Designing a minibinder for a Thermus AraC family regulator

The target is an AraC family transcriptional regulator from Thermus, possibly a single domain of it.

Target sequence: MVPQDPPTPVSHSLGQPKGPAIEESPETFFARFRAYTVEAHLFPEPWGSPVLEAMVQGQILYAFDRGAPPAPTGVVPMLLHGVVRQAKPLEGEAFLKREGASYRLGGRAIPLGEGFYLLQAPVPVVVYAEVPLPEEAEVLLWPPLMLFRE

Starting minibinder: EEEEEEEAILEMLEKIIKLMARQAKKNPALRAYLAFAEKLRDFLRKKSKKGKGKFSKSDYKLVYDLYDILEYFREKSR

The two are predicted to dock like this:
């Protein structure tokens, strides 16, 4: 019989926002999840938009650049991140789809702790969710998708 | 008239930034959205000063989305 662990000092809900963002910078967040980066080609953004265009594994993505200016162009390691707005069990194959200013993603959701998951969509994305995700999840993210880099 | 709408959306964005900055002290997820809101404001101000004057429908929607994000996290932090 497994003894029952006491609850954490924080809520039982894994969906509460907490963790490293209070105590961390974008550089620390990137370092924390560095293992989940992908190689991306960043395109020039000469108009000063905070949203960059990137080519990642054959897909064009638009993401808010959390890195320090100036943004590099060309091939860089990139961490993709978003906050889950809606989630449901995935039906069918992994996918990534742009919906307006945001993204809908489907894939296997691997828990990383503290409400973070690696969502293994066609491009891997570290997501934060206030509620537990099913093992295979379809999520809609709050806009914008975010990118982190050196 | 469109300049008046753009001024109103910029005022709304400034209010969102102020409120979001207060909430970001309690809600770490809001720090990224605050950073985005600040950069969006700077970008839209630059657009406005160039005299082209027209924010896109996506620009307005992003500001309204930021308000929804702010309200969502405010409800959660009570």
């Amino acid at each position: 019989m497994v003894p029952q662990d006491p609850p954490t000092p924080v809520s039982h809900s894994l969906g509460q926002p907490k963790g490293p963002a209070i105590e961390e910078s974008p550089e620390t967040f990137f370092a924390r999840f560095r293992a989940y980066t992908v190689e991306a080609h960043l395109f020039p953004e000469p108009w000063g938009s905070p949203v960059l265009e990137a080519m990642v594994q054959g897909q064009i993505l638009y993401a808010f650049d959390r890195g320090a200016p100036p943004a590099p162009t060309g091939v860089v390691p990139m961490l993709l991140h978003g906050v889950v707005r809606q989630a449901k069990p995935l039906e069918g194959e992994a996918f990534l789809k742009r919906e307006g200013a945001s993204y809908r993603l489907g894939g296997r959701a691997i828990p990383l702790g503290e409400g973070f998951y690696l969502l293994q969509a066609p491009v891997p994305v570290v997501v934060y969710a206030e509620v537990p995700l099913p093992e295979e999840a379809e999520v809609l993210l709050w806009p914008p998708l975010m990118l982190f880099r050196e | 008239e469109e300049e008046e709408e753009e001024e109103a959306i910029l005022e709304m964005l400034e209010k969102i930034i102020k409120l979001m900055a207060r909430q970001a002290k309690k809600n770490p997820a809001l720090r990224a959205y605050l950073a985005f809101a600040e950069k969006l404001r700077d970008f839209l101000r630059k657009k406005s000063k160039k005299g082209k004057g027209k924010f896109s429908k996506s620009d307005y929607k992003l500001v309204y989305d930021l308000y929804d994000i702010l309200e969502y996290f405010r409800e959660k932090s009570r």

All structures and binding outcomes here are computed predictions, and none has been measured.

1. True or false: the swap D68E weakens the starting binder's hold on the target. False; predicted binding barely shifts. D68, in the binder's third helix, lies against the target's W142. Glutamate keeps that contact and, being one carbon longer, reaches the target's R85 to form a salt bridge. Small contacts come and go elsewhere, with no net benefit. The starting design remains the parent, the best so far and the basis for the next variant.

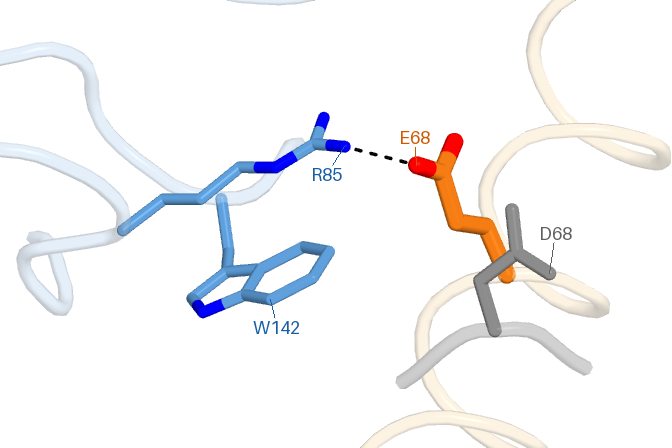
D68E beside the target's R85 and W142, with the old side chain gray, the new one orange and target residues blue. Dashes in these pictures mark polar contacts in a single prediction; only those that persist from model to model count as bonds in the text.

2. If the binder carried A29E, would it bind more strongly? No, modelled binding stays about the same. A29, in the second helix, has no lasting contact with the target, whereas glutamate reaches the target's I22 and Y128. Neither offers it an opposite charge, which may be why the added contact earns nothing. The swap is not kept.

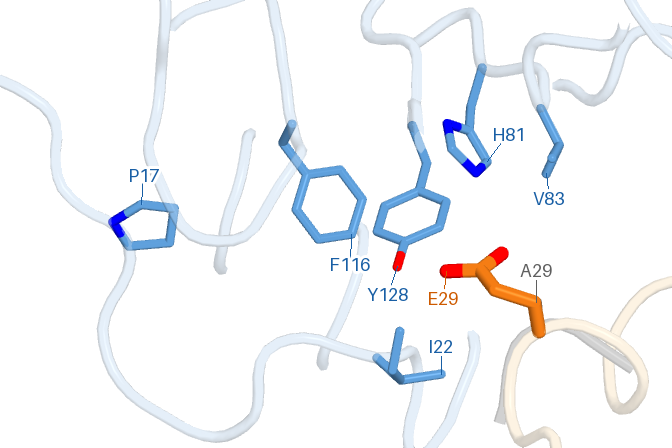
A29E with nearby target residues, including I22, V83 and Y128.

3. Suppose someone claims that P28Y impairs recognition of the target. Is that true? No, recognition is predicted to improve. P28, in the second helix, rests only on the target's I22. Tyrosine instead settles among the target's P20, H81, F116 and Y128 and hydrogen-bonds to H81. A large ring with a polar tip probably suits this aromatic patch far better than compact proline does. The binder's Y33 also gains a hydrogen bond to the backbone of the target's W142, although contacts with the target's R66 and E130 are lost. This variant becomes the parent.

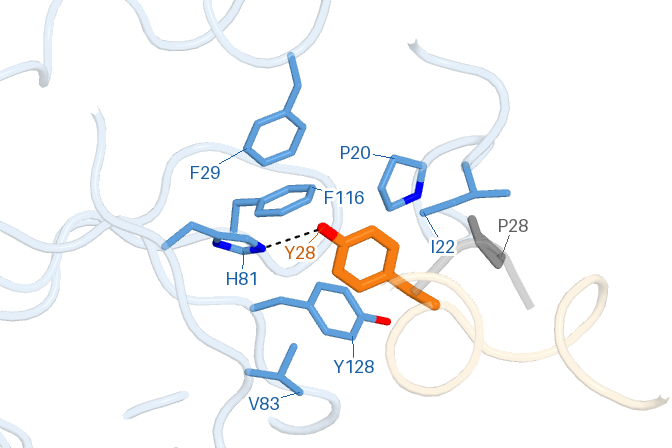
P28Y among target residues including P20, H81, F116 and Y128.

4. What verdict describes the predicted effect of E1S on binding? Improvement. Neither glutamate nor serine at the binder's first position makes a steady contact with the target, and the only change elsewhere is that the binder's R31 leaves the target's I22. The contacts do not explain the gain. E1S joins P28Y in the parent.

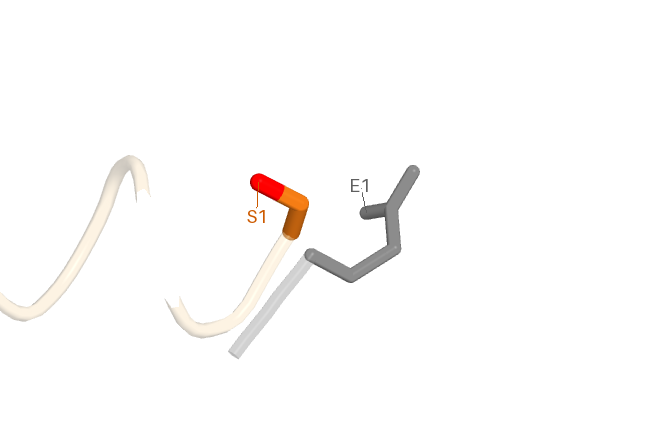
E1S, with no target residue close enough to show.

5. Do E38Q, K39A and S77T together push affinity up or down? Neither, the prediction suggests. Binder positions 38 and 77 stay clear of the target before and after. At position 39, in the second helix, alanine touches the target's P50 and F64 just as lysine does, so the long charged side chain seems dispensable. The parent is unchanged.

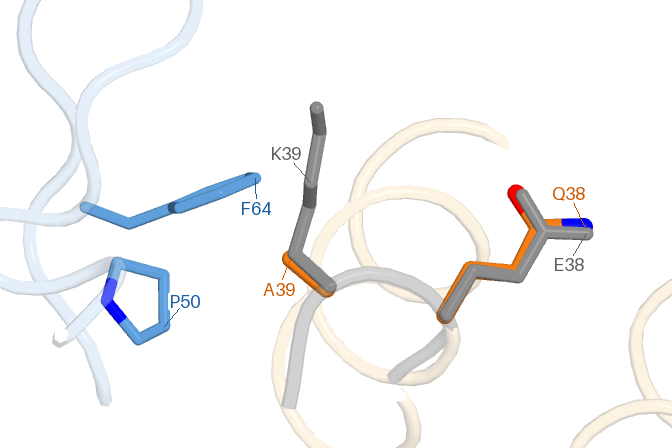
K39A and E38Q, with the target's P50 and F64.

6. True or false: A29L makes this a weaker binder. True, it is predicted to be weaker. A29 only grazes the target's V83. Leucine meets the target's Y128, but the binder shifts, and its Y28 loses both the target's P20 and H81, hydrogen bond included. New contacts elsewhere do not make up for this. Glutamate was tolerated here before Y28 arrived, so the likely trouble is that leucine crowds the newly seated tyrosine. A29 stays.

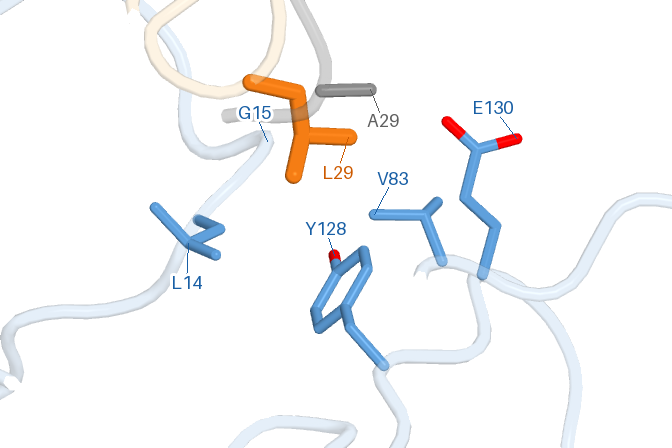
A29L near target residues including V83, Y128 and E130.

7. Would a binder carrying E5L, D65A and D68E hold the target more tightly? No, computed binding weakens instead. Position 5, in the first helix, is away from the target. In the third helix, D65 lies against the target's P143, which alanine hardly reaches, while E68 again pairs with the target's R85. The binder's R31 also loses its hydrogen bond to the backbone of the target's P20. Since D68E alone was neutral earlier, D65A is a plausible cause, but this variant cannot separate the swaps. None is kept.

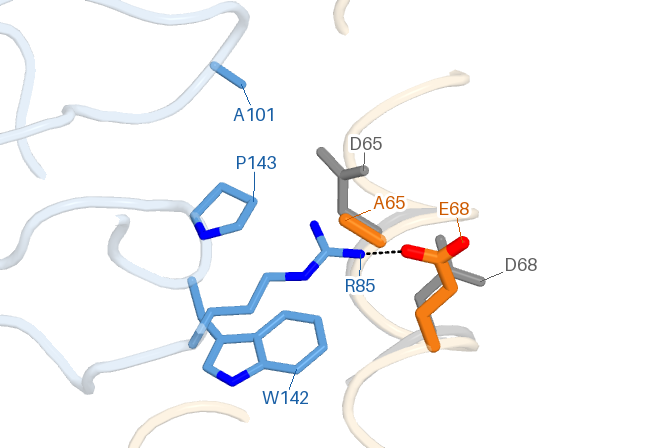
D65A and D68E, with the target's R85, A101, W142 and P143.

8. Is it true that L40F impairs recognition? No, predicted recognition holds steady. Leucine at this second-helix position just brushes the target's P50, and the larger phenylalanine does no more. Elsewhere, the binder's F36 picks up the target's P50 and its D68 the target's W142, to no clear benefit. Position 40 seems too peripheral for a ring to help, and the parent keeps leucine.

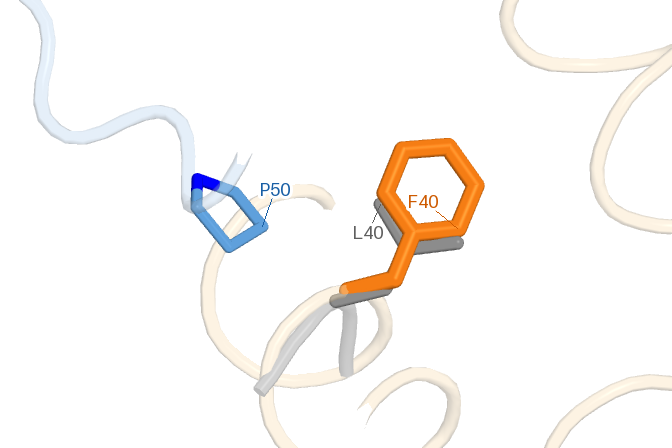
L40F beside the target's P50.

9. What does F43T do to predicted binding? Decline, and a steep one. F43, further along the second helix, covers the target's loop residues G48, S49 and P50. Threonine reaches only P50. Glycine and serine leave much of the backbone exposed, so this stretch probably needs a broad, flat side chain lying across it, which short, branched threonine cannot supply. F43 is retained.

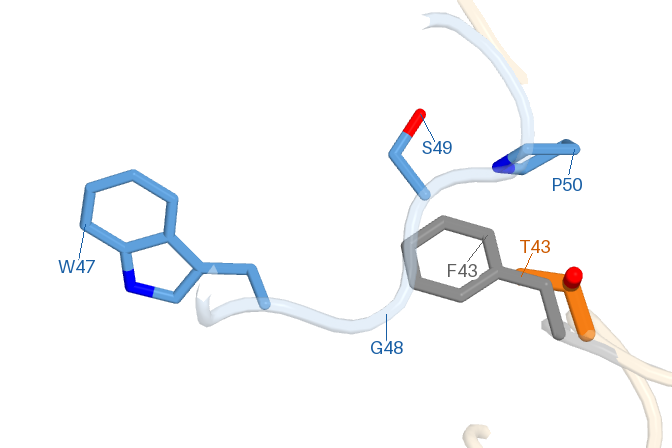
F43T against the target's W47, G48, S49 and P50.

10. Which way would you expect E3R, A35P and K46R together to move affinity? Up, according to the model. Binder position 3 is out of contact either way. In the second helix, A35 touches the target's F64, and proline adds the target's R66. K46 has no steady partner, whereas arginine hydrogen-bonds to the backbone of the target's G48. The binder's F36 also gains the target's P50, while its A32 loosens from the target's M146. Proline often strains a helix, yet this combination accommodates it. No single swap can take the credit, and all three enter the parent.

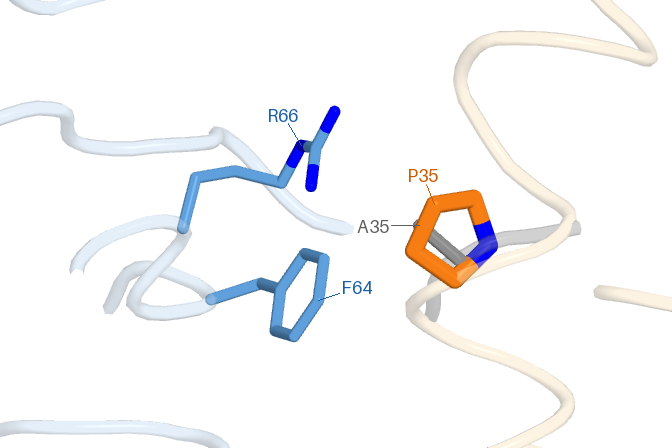
A35P with the target's F64 and R66.

11. True or false: D68E weakens binding in this new parent. False; the computed result hardly moves. Aspartate only skims the target's W142, while glutamate lies against it and again forms the salt bridge with the target's R85. The binder's A32 also regains the target's M146. Perhaps the cost of stripping water from two charges cancels their attraction. D68 stays.

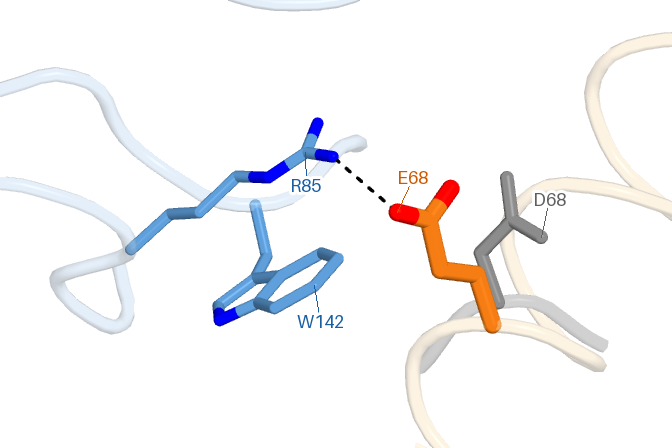
D68E with the target's R85 and W142.

12. If the binder carried Y28L, D65E and Y72R, would binding strengthen? No, it is predicted to weaken greatly. In the parent, Y28 fills the patch around the target's H81, D65 touches the target's P143, and Y72, in the third helix, rests on the target's W142. The variant has no reliable predicted position on the target, so its contacts cannot be read. Losing two interface rings at once is a likely cause, though the blame cannot be divided. The parent stands.

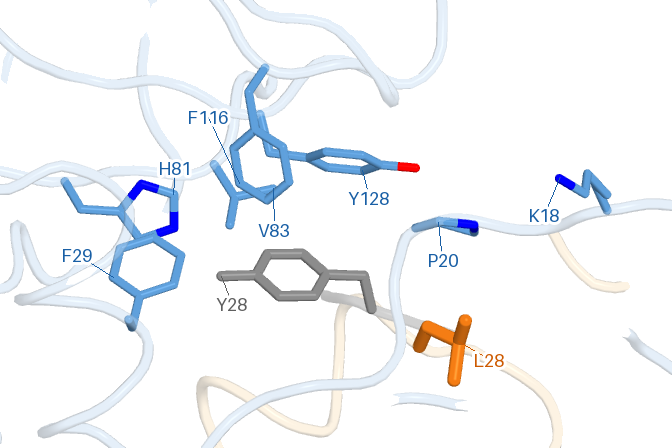
Y28L among target residues including P20, H81, F116 and Y128.

13. Consider the claim that N27K, A32L and F73Y together impair recognition. Does it hold? No, modelled recognition is about the same. The binder's loop residue N27 loses its faint contact with the target's E130 on becoming lysine. In the second helix, A32 scarcely reaches the target's M146, while leucine touches both it and the target's H81. In the third, tyrosine keeps F73's contacts with the target's E130 and W142 and adds a hydrogen bond to W142. Other contacts are gained, but the binder's R31 loses its backbone hydrogen bond. The changes may offset one another, and none is carried forward.

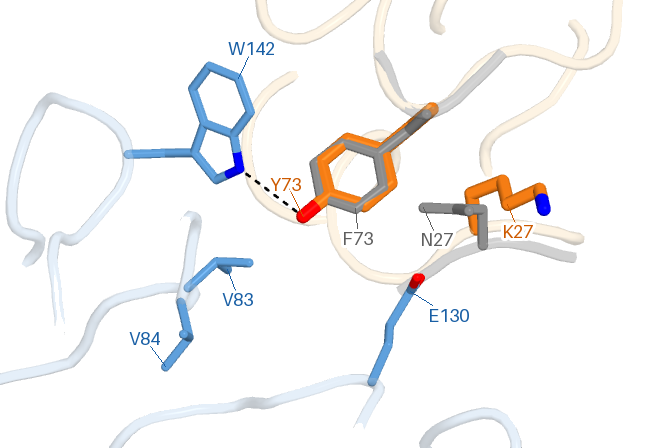
F73Y and N27K, with the target's V83, V84, E130 and W142.

14. Which verdict sums up the predicted change in binding from A32I? None. Isoleucine turns alanine's glancing contact with the target's M146 into a fuller one. Two hydrophobic side chains are a reasonable match, but this spot appears to accept extra bulk without rewarding it. The parent keeps A32.

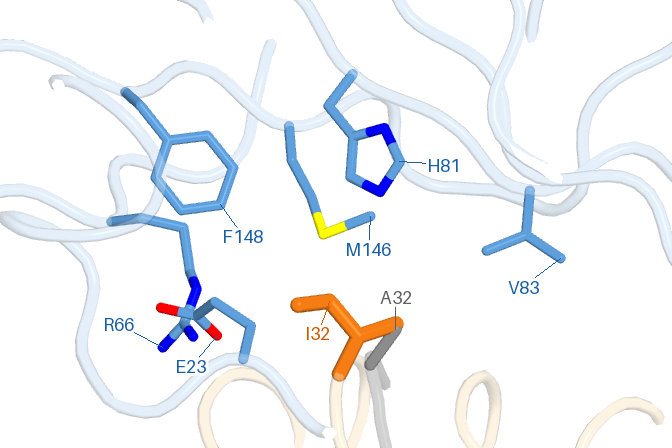
A32I near target residues including H81, V83 and M146.

15. Does K39A on its own send affinity up or down? In the model, neither. Alanine preserves lysine's contacts with the target's P50 and F64, although the binder's F36 loses its contact with that proline. As in variant 5, the part of the side chain nearest the helix seems to be enough. K39 remains.

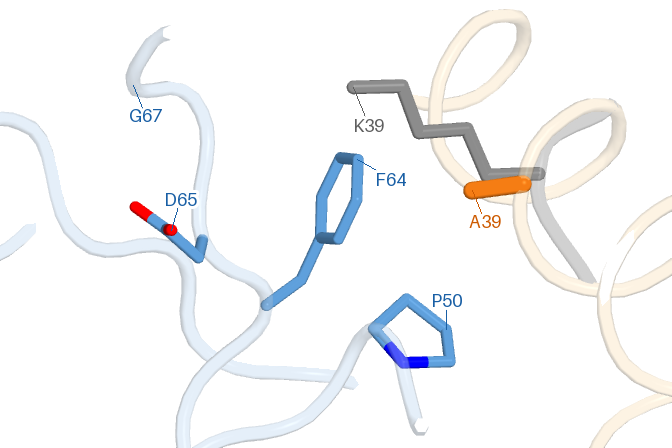
K39A with the target's P50, F64, D65 and G67.

16. True or false: Y72L leaves the binder with a weaker grip. True, predicted binding is far weaker. Leucine still touches the target's W142, as tyrosine does, and the binder's Y28 even gains the target's V83, so the contacts alone do not explain the drop. A reasonable inference is that tryptophan's broad face needs an aromatic partner, which also fits the poor result of the variant containing Y72R. Y72 stays.

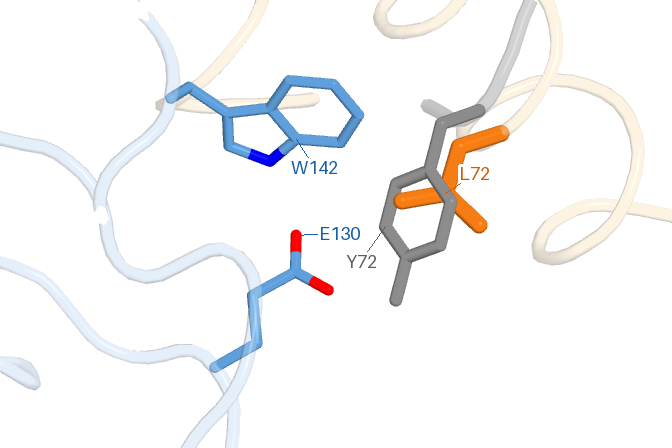
Y72L with the target's E130 and W142.

The best design overall is variant 10, which carries E1S, E3R, P28Y, A35P and K46R. It is predicted to bind far better than the starting design, with a confidently modelled interface.

Final minibinder: SEREEEEAILEMLEKIIKLMARQAKKNYALRAYLPFAEKLRDFLRRKSKKGKGKFSKSDYKLVYDLYDILEYFREKSR

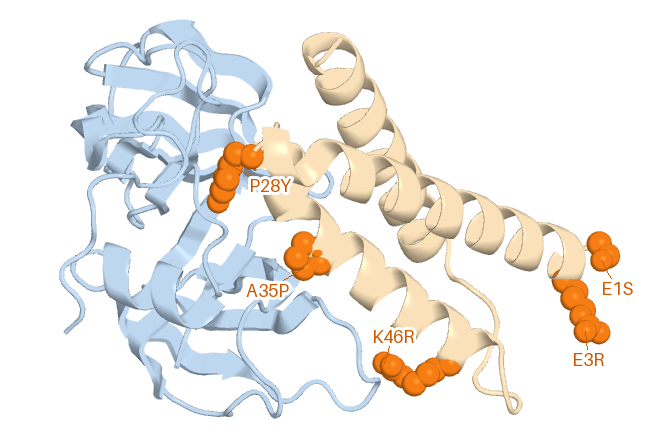
The final complex, with the target pale blue, the binder pale orange and side chains that differ from the start shown as orange spheres.

The predictions favor a binder that presents aromatic rings from its second and third helices. The clearest cases are tyrosine at 28 for the target's P20, H81, F116 and Y128, phenylalanine at 43 across the target's G48 to P50, and tyrosine at 72 against the target's W142. The binder's Y33, F36, I69 and F73 complete the hydrophobic face, though the first three were never swapped. Its R31 and R46 hydrogen-bond to the target's backbone, and P35 and D65 add packing, but their individual worth is untested.

The predictions give little reward for more bulk at binder positions 32 or 40 or a salt bridge from 68, and position 39 does about as well with alanine as with lysine. They argue against leucine at 29 beside Y28, and most strongly against trading the rings at 43 or 72 for smaller, nonaromatic side chains.